# Editing a minibinder against an NlpC/P60 domain

The target is an NlpC/P60 domain-containing protein from Eurotiomycetidae.

Target sequence: MKLLIAALFTTLASARTLHARNSTVGQQILDTALTASGVPYAWGGGDCAGPTGDQPPYDYGDVGYDCSGLVCWAVCQVTGRDLFTEGLRVTSSMYCADEATLGYKKYPYEERQAGDAVFFGGECSCADSSSIHHVGLMMDSGDRMWNAPNDRVNAVQENSIEGFGETPCPYVIRFT

Starting binder sequence: NKKVENLAANITDSMRRRLPKIDFDKNKERIVSFLMGFFKISEEDAQEVYDRLKAAKEEIKAAQ

This is the structural model for those sequences.
């Protein structure tokens, strides 16, 4: 009887303590974004407070995220920083901001890890950034990303990067 | 032009289900203003994105 009670308390305490010690800001951002599983896609959807309706005039009752709105929301929830009000709301502005403006470091895609923002869009050139159009959060150092893909899928979900149909941009953003 | 083409193509691709529901004529000024502020582009470029999105709506409807 006493051994079972002691083992149970020890297991619960160890799990909570270990998780807290190992959780990076990037992992916390990813974990926050994971709670949005299945949330619909919305035109310009998402701010610091959560999912938002379609931007006017598109108030068709859809409440959700677009790709960069999900990231902005998750970053705000964990760090308190509102990328939207700082002009870093759209995918291209986020990817192409210099590190001083962005406040975060960029790393080669090959060094990607869980919680990093991964980007897509043609040549990924910041001299002409208009093609940079999609962002997700790496779920690990491999091929899995968490994202709001489009209104056909219409759900925040995991996608395979290799199966996404575009080459990821050469840099990721790490939120610490 | 390439900037406008990319923006219009990317918006169309992400919003194919919703584009046919938009009343572009009634909402022209609101759409152009949103595009200018959200993407930080000129009124001239935003007007061209608007025109391309309106054309994309008609192409999607015709393909149904």
């Amino acid at each position: 009887m006493k051994l079972l009670i002691a083992a149970l308390f020890t297991t619960l305490a160890s799990a909570r303590t270990l998780h807290a010690r190992n959780s990076t800001v990037g992992q916390q951002i990813l974990d926050t974004a994971l709670t949005a599983s299945g949330v619909p896609y919305a035109w310009g959807g998402g701010d610091c407070a959560g999912p938002t309706g379609d931007q006017p005039p598109y108030d068709y009752g859809d409440v959700g995220y677009d790709c960069s709105g999900l990231v902005c929301w998750a970053v705000c929830q964990v760090t308190g920083r509102d990328l939207f009000t700082e002009g870093l709301r759209v995918t291209s502005s986020m990817y192409c901001a210099d590190e001083a403006t962005l406040g975060y470091k960029k790393y080669p895609y090959e060094e990607r890890q869980a919680g990093d923002a991964v980007f897509f869009g043609g040549e990924c050139s910041c001299a002409d950034s208009s093609s940079i159009h999609h962002v997700g959060l790496m779920m690990d150092s491999g091929d899995r990303m968490w994202n709001a893909p489009n209104d056909r899928v219409n759900a925040v979900q995991e996608n395979s990067i290799e199966g996404f149909g575009e080459t990821p941009c050469p840099y990721v953003i790490r939120f610490t | 032009n390439k900037k406008v083409e990319n923006l219009a193509a990317n918006i169309t691709d992400s919003m194919r289900r919703r584009l046919p529901k938009i009343d572009f004529d009634k909402n022209k000024e609101r759409i152009v203003s949103f595009l200018m502020g959200f993407f930080k582009i000129s009124e001239e470029d935003a007007q061209e994105v608007y025109d391309r999105l309106k054309a994309a709506k008609e192409e999607i409807k015709a393909a149904q």

All structures and outcomes here are computed predictions, and none has been confirmed by experiment.

## Trial 1: F38Y

F38, in the binder's second helix, rests against target residues G44, R89 and V90. Given F38Y, the variant is expected to bind less well than the starting design. It has no reliable modelled pose, so the contacts cannot explain the cost of the added hydroxyl.

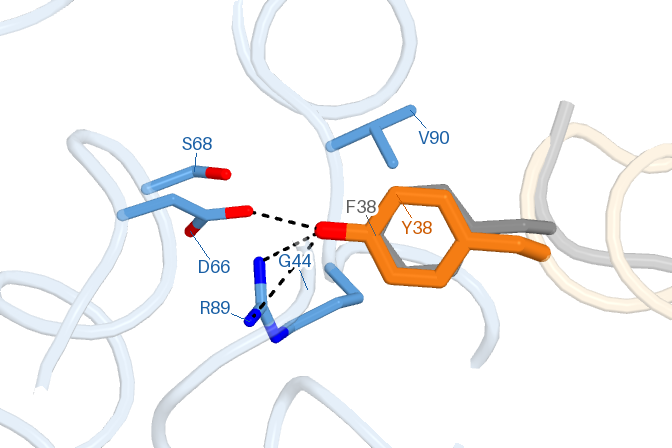
F38Y near target residues D66, R89 and V90, with the old side chain gray, the new one orange and the target's residues blue. Throughout, dashed lines are the polar contacts of just the one model drawn; the text follows the consensus of the predictions, so the two can differ.

## Trial 2: M15I

M15, in the binder's first helix, lies against the target's Y41 and W43. Following M15I, predicted binding is essentially unaltered, and the change is not kept. Isoleucine retains W43 but loses Y41, suggesting that this position need not reach both rings.

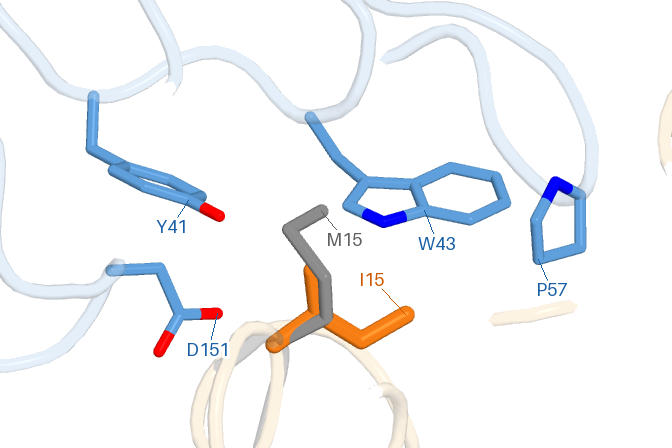
M15I with target residues Y41 and W43.

## Trial 3: I11K

First-helix I11 contacts the target's W43. By the model's reckoning, the I11K variant is a weaker binder than the best design so far. Its placement is uncertain, but the tryptophan plausibly prefers a hydrophobic neighbor to a charged one.

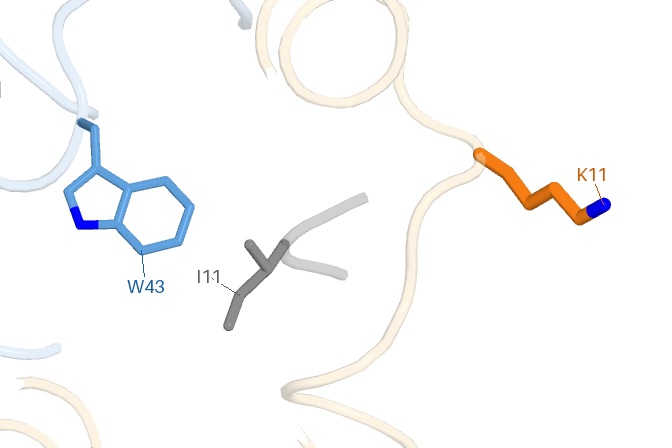
I11K, overlaid on the earlier pose, beside target residue W43.

## Trial 4: N10S

Binder N10 sits against the target's H133. N10S weakens predicted affinity. No dependable pose emerges, though serine may be too short to preserve the contact.

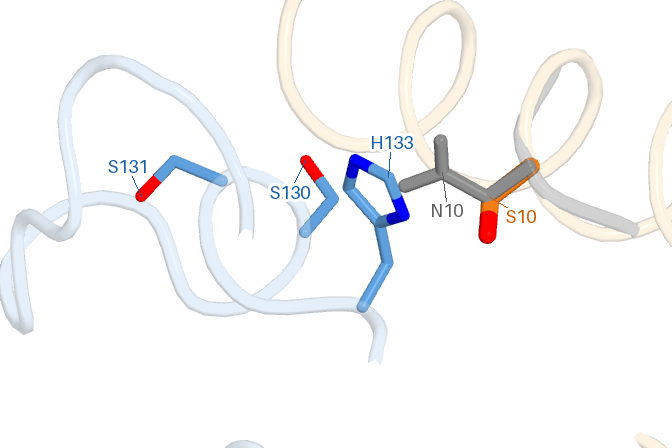
N10S with target residues S130, S131 and H133.

## Trial 5: R16F

Binder R16 hydrogen-bonds through its backbone to the target's D151, while its positive charge lies near the target's R152. Given R16F, binding is expected to fall short of the best design so far. Removing a likely repulsion is apparently not enough, and the unresolved pose offers no explanation.

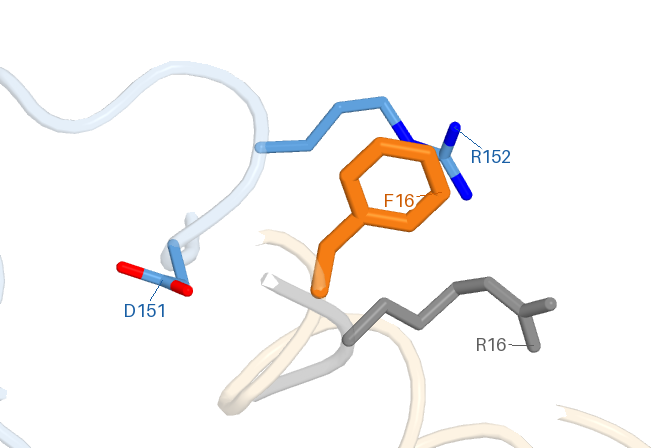
R16F with target residues D151 and R152.

## Trial 6: R18F, K21I, D23Q and R30Q

Binder R18 forms salt bridges with the target's D54, D62 and D151. K21 contacts target Y60, D23 grazes it, and R30 lies against target P56 and P57. Following these changes, predicted binding is reduced, with no trustworthy pose. Losing arginine from an acidic patch is a plausible cause, but no change is tested alone.

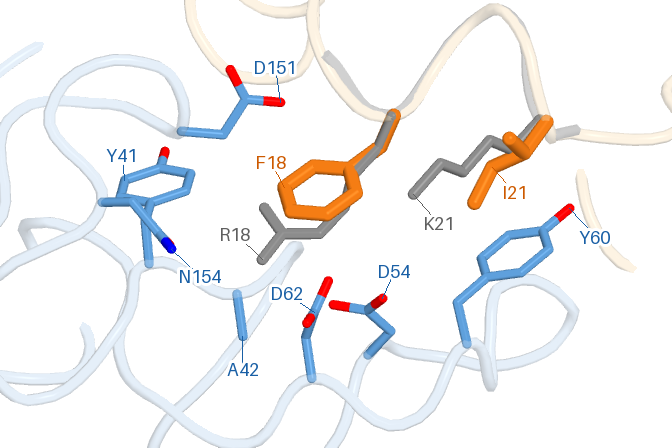
R18F and K21I, overlaid on the earlier pose, near target residues D54, Y60, D62 and D151.

## Trial 7: S14K, R16Y, R17E and I22V

Binder S14 touches the target's Y41, and S14, R16 and R17 all hydrogen-bond to target D151. I22, in the binder's loop, contacts target Y58. By the model's reckoning, this variant is a stronger binder, and it becomes the best design so far.

K14 adds hydrogen bonds to the target's H134 and P149 backbone, E17 settles against D151 and R152, and V22 reaches P57 as well as Y58. The backbone bonds to D151 persist. Lysine's reach and less positive charge near R152 may both help, though their shares cannot be separated.

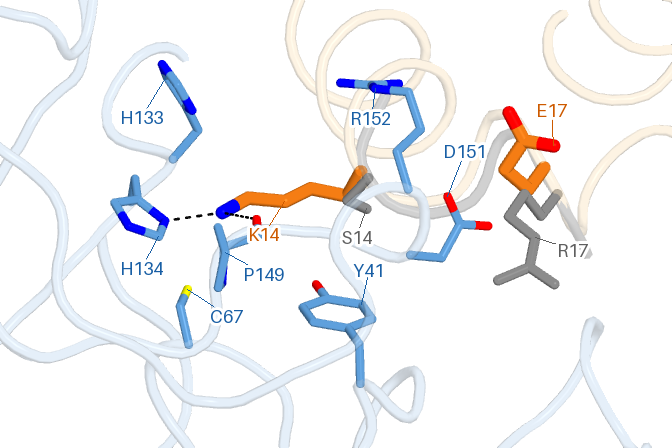
S14K and R17E with target residues Y41, H134, P149, D151 and R152.

## Trial 8: F39L

Second-helix F39 lies against the target's W43 and V90. F39L sharply weakens predicted affinity and leaves the pose in doubt. Leucine is also hydrophobic, so the site may need the size or flat shape of a ring.

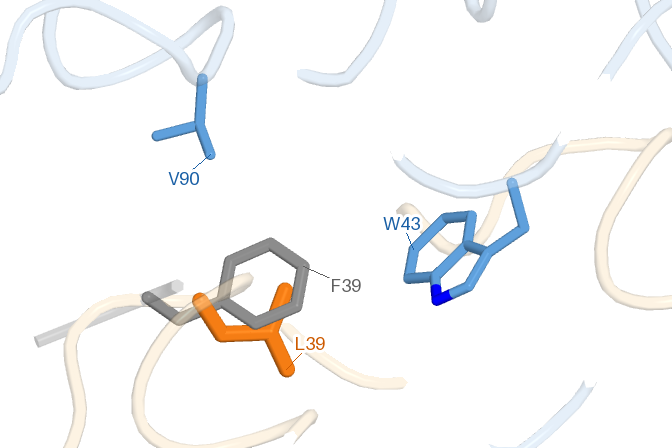
F39L, overlaid on the earlier pose, with target residues W43 and V90.

## Trial 9: L7K

First-helix L7 touches the target's S130. Given L7K, binding is expected to fall far short of the best design so far. The model finds no convincing placement, and that modest contact hardly explains the loss. Leucine may also support the binder's own fold.

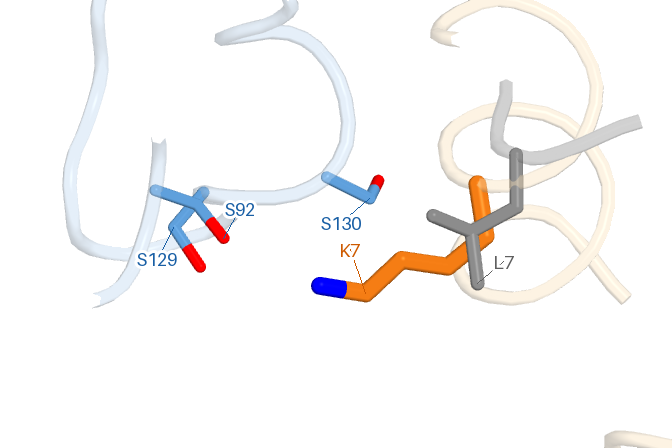
L7K, overlaid on the earlier pose, near target residues S92, S129 and S130.

## Trial 10: D13Y, M15L, L19W and I31Y

Binder D13 bonds through its backbone to the target's R152. M15 touches target Y41, W43, Y58 and D151, while L19 meets Y58 and I31 meets P57. Following these changes, predicted binding is greatly reduced. The added rings may crowd the interface, but the pose is unreliable and no single change can be blamed.

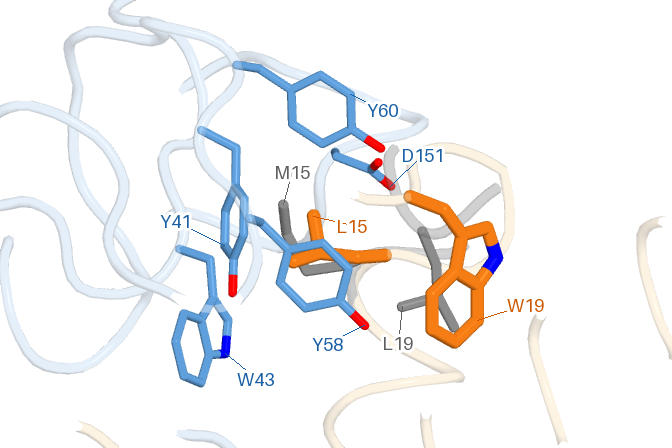
M15L and L19W with target residues Y41, W43, Y58 and Y60.

## Trial 11: D13Q, E17D, R18P and F38Y

Binder D13 and E17 contact the target's R152, R18 engages Y60, D62 and D151, and F38 rests on R89 and V90. By the model's reckoning, this variant is a weaker binder than the best design so far.

Y38 hydrogen-bonds to target D66 and R89. D17 pairs with R152 but lies near the like-charged D151. Q13 loses steady contact, and P18 gives up arginine's salt bridge and backbone bonds. These costs may outweigh the new bonds, and proline may also distort the helix.

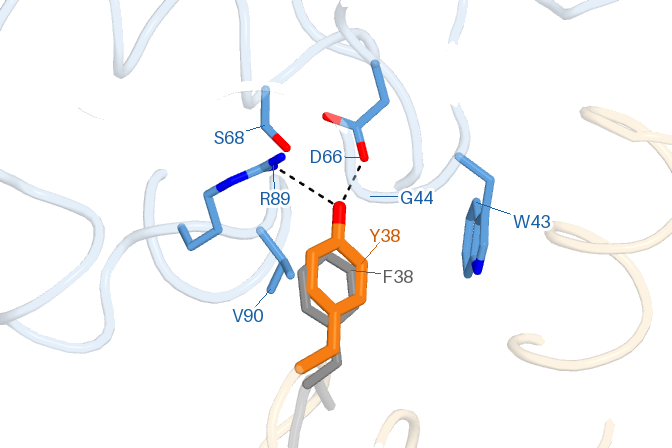
F38Y with target residues W43, D66, R89 and V90.

## Trial 12: N6R, D13Y, K14R and E17F

Binder N6 hydrogen-bonds to the target's S130, D13 to R152 and K14 to H134, while E17 lies against D151 and R152. Together, these changes sharply weaken predicted affinity.

R6 gains salt bridges to target E123 and D128, and R14 to E166, while F17 keeps its neighbors. However, the hydrogen bonds to S130, R152 and H134 disappear. New charge pairs seem a poor substitute, though the individual effects are unknown.

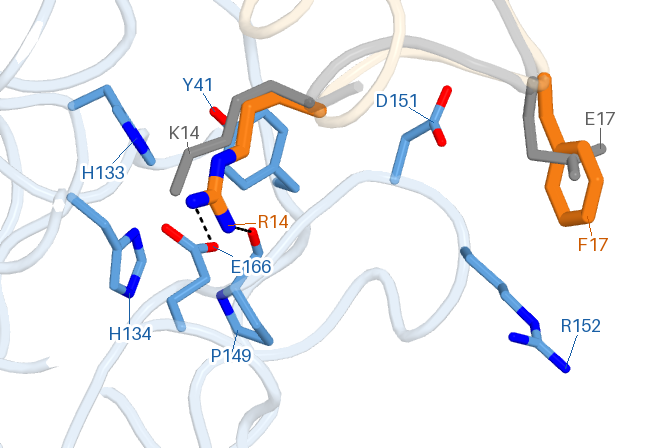
K14R and E17F with target residues H134, D151, R152 and E166.

## Trial 13: K2N

K2, at the binder's N-terminal end, only brushes the target's D128 and S130. Given K2N, the variant is expected to roughly equal the best design so far, which stays in place. Asparagine is just as loosely engaged, suggesting a tolerant position.

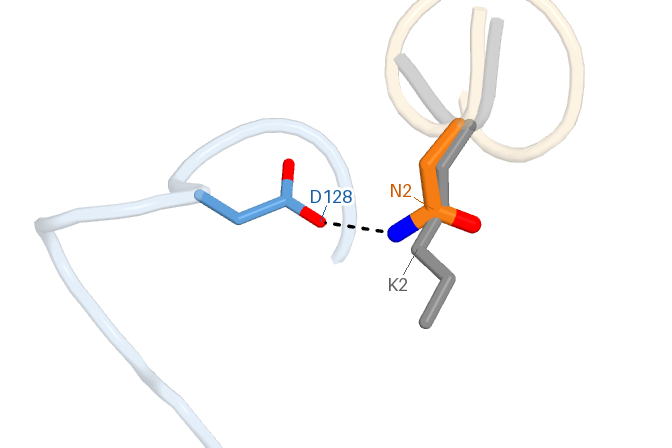
K2N beside target residue D128.

## Trial 14: N27K

Second-helix N27 has no consistent target contact in the best design so far. Following N27K, predicted binding is enhanced, and the change is carried forward. Lysine forms a salt bridge with the target's D59, probably because it supplies both the length and the charge that asparagine lacks.

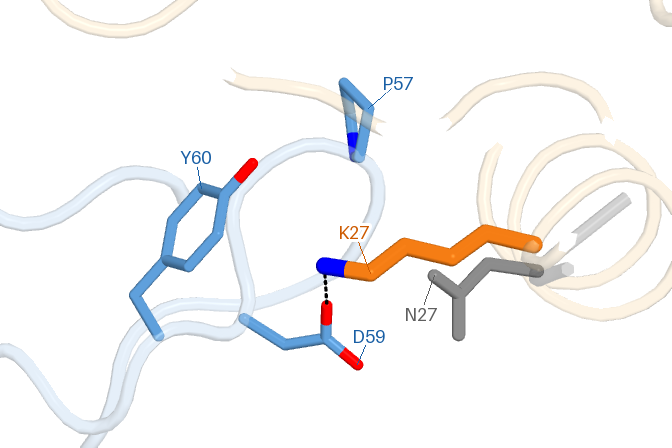
N27K with target residues P57, D59 and Y60.

## Trial 15: M15G

Binder M15 sits among the target's Y41, W43, Y58 and D151. By the model's reckoning, the M15G variant is a far stronger binder, and it becomes the best design so far.

Glycine itself makes little contact, but other binder residues gain: I11 reaches target P57, K14 reaches W43, and K27 hydrogen-bonds to the P57 backbone. N10 loses a bond to the target's S130 backbone. Removing the side chain probably lets the binder seat more closely, which the still bulky isoleucine would not allow.

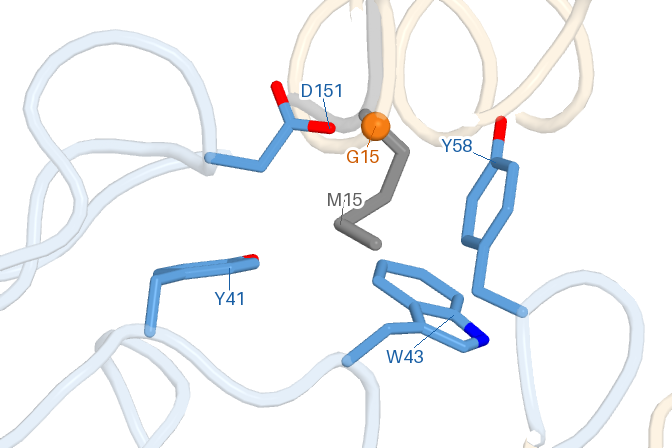
M15G with target residues Y41, W43, Y58 and D151.

## Trial 16: G15N

Binder G15 lightly touches the target's Y58 and D151. G15N sharply weakens predicted affinity. Asparagine contacts target W43 and Y58, but binder I11 loses P57 and its backbone bond to Y58, and K14 loses W43. Even a modest side chain here appears to obstruct its neighbors.

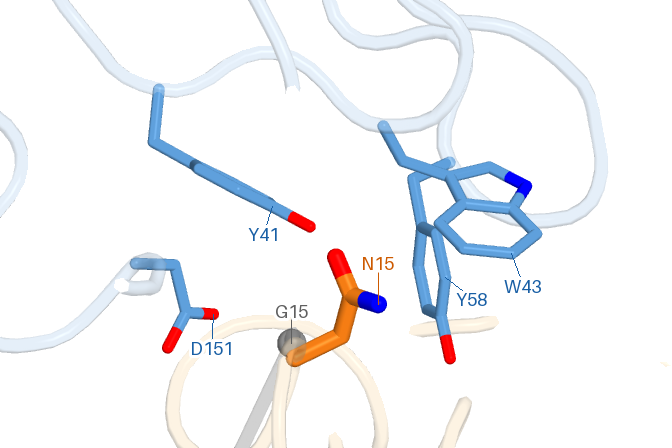
G15N with target residues W43, Y58 and D151.

## Trial 17: N6I, N10A, K14M and Y16L

Binder N6 hydrogen-bonds to the target's S130, N10 touches H133, K14 bonds to H134, P149 and D151, and Y16 engages D151 and R152. Given these changes, binding is expected to fall far short of the best design so far.

I6 and L16 have no lasting target contact, A10 merely skims S130, and M14 retains only W43. The nonpolar replacements seem to dismantle the first helix's hydrogen-bond network, though none can be singled out.

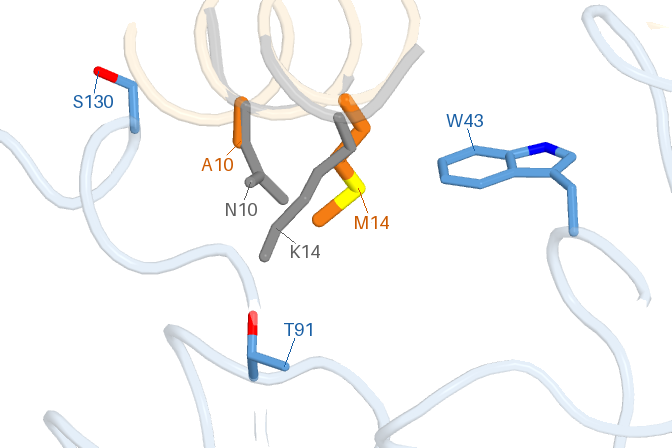
K14M and N10A, with the old binder overlaid on the new pose, near target residues W43, T91 and S130.

## The final design

The best design overall comes from trial 15 and carries S14K, M15G, Y16 in place of R16, R17E, I22V and N27K. It has a confidently modelled interface and is predicted to bind far better than the starting design.

Final binder sequence: NKKVENLAANITDKGYERLPKVDFDKKKERIVSFLMGFFKISEEDAQEVYDRLKAAKEEIKAAQ

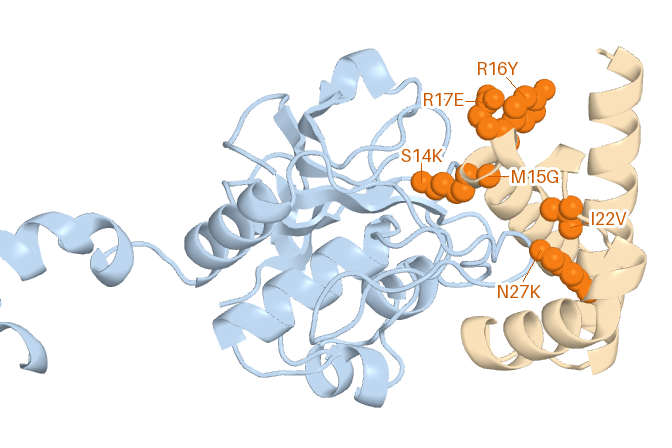
The final complex, with the target pale blue, the binder pale orange and side chains that differ from the start as orange spheres.

## What this target wants from a binder

The predictions favor hydrophobic side chains around the target's W43 and V90: isoleucine at binder position 11 and phenylalanine at 38 and 39. Binder L19, V22, I31 and F34 extend this surface along target Q55 to Y58. Position 15 does best as glycine, apparently leaving room for close approach.

Around that surface, the predictions favor well-placed polar groups. Binder N6 and N10 meet target S130 and H133, K14 reaches H134 and P149, and the backbone from D13 to R18 bonds to D151 and R152. Positive side chains at 18 and 27 complement target D62, D151 and D59. Y16 and E17 beside target R152 are supported only as part of a combined change.

The predictions argue against a side chain at 15, lysine at 7 or 11, serine at 10, phenylalanine at 16, tyrosine at 38, leucine at 39, and wholesale replacement of the first helix's polar contacts.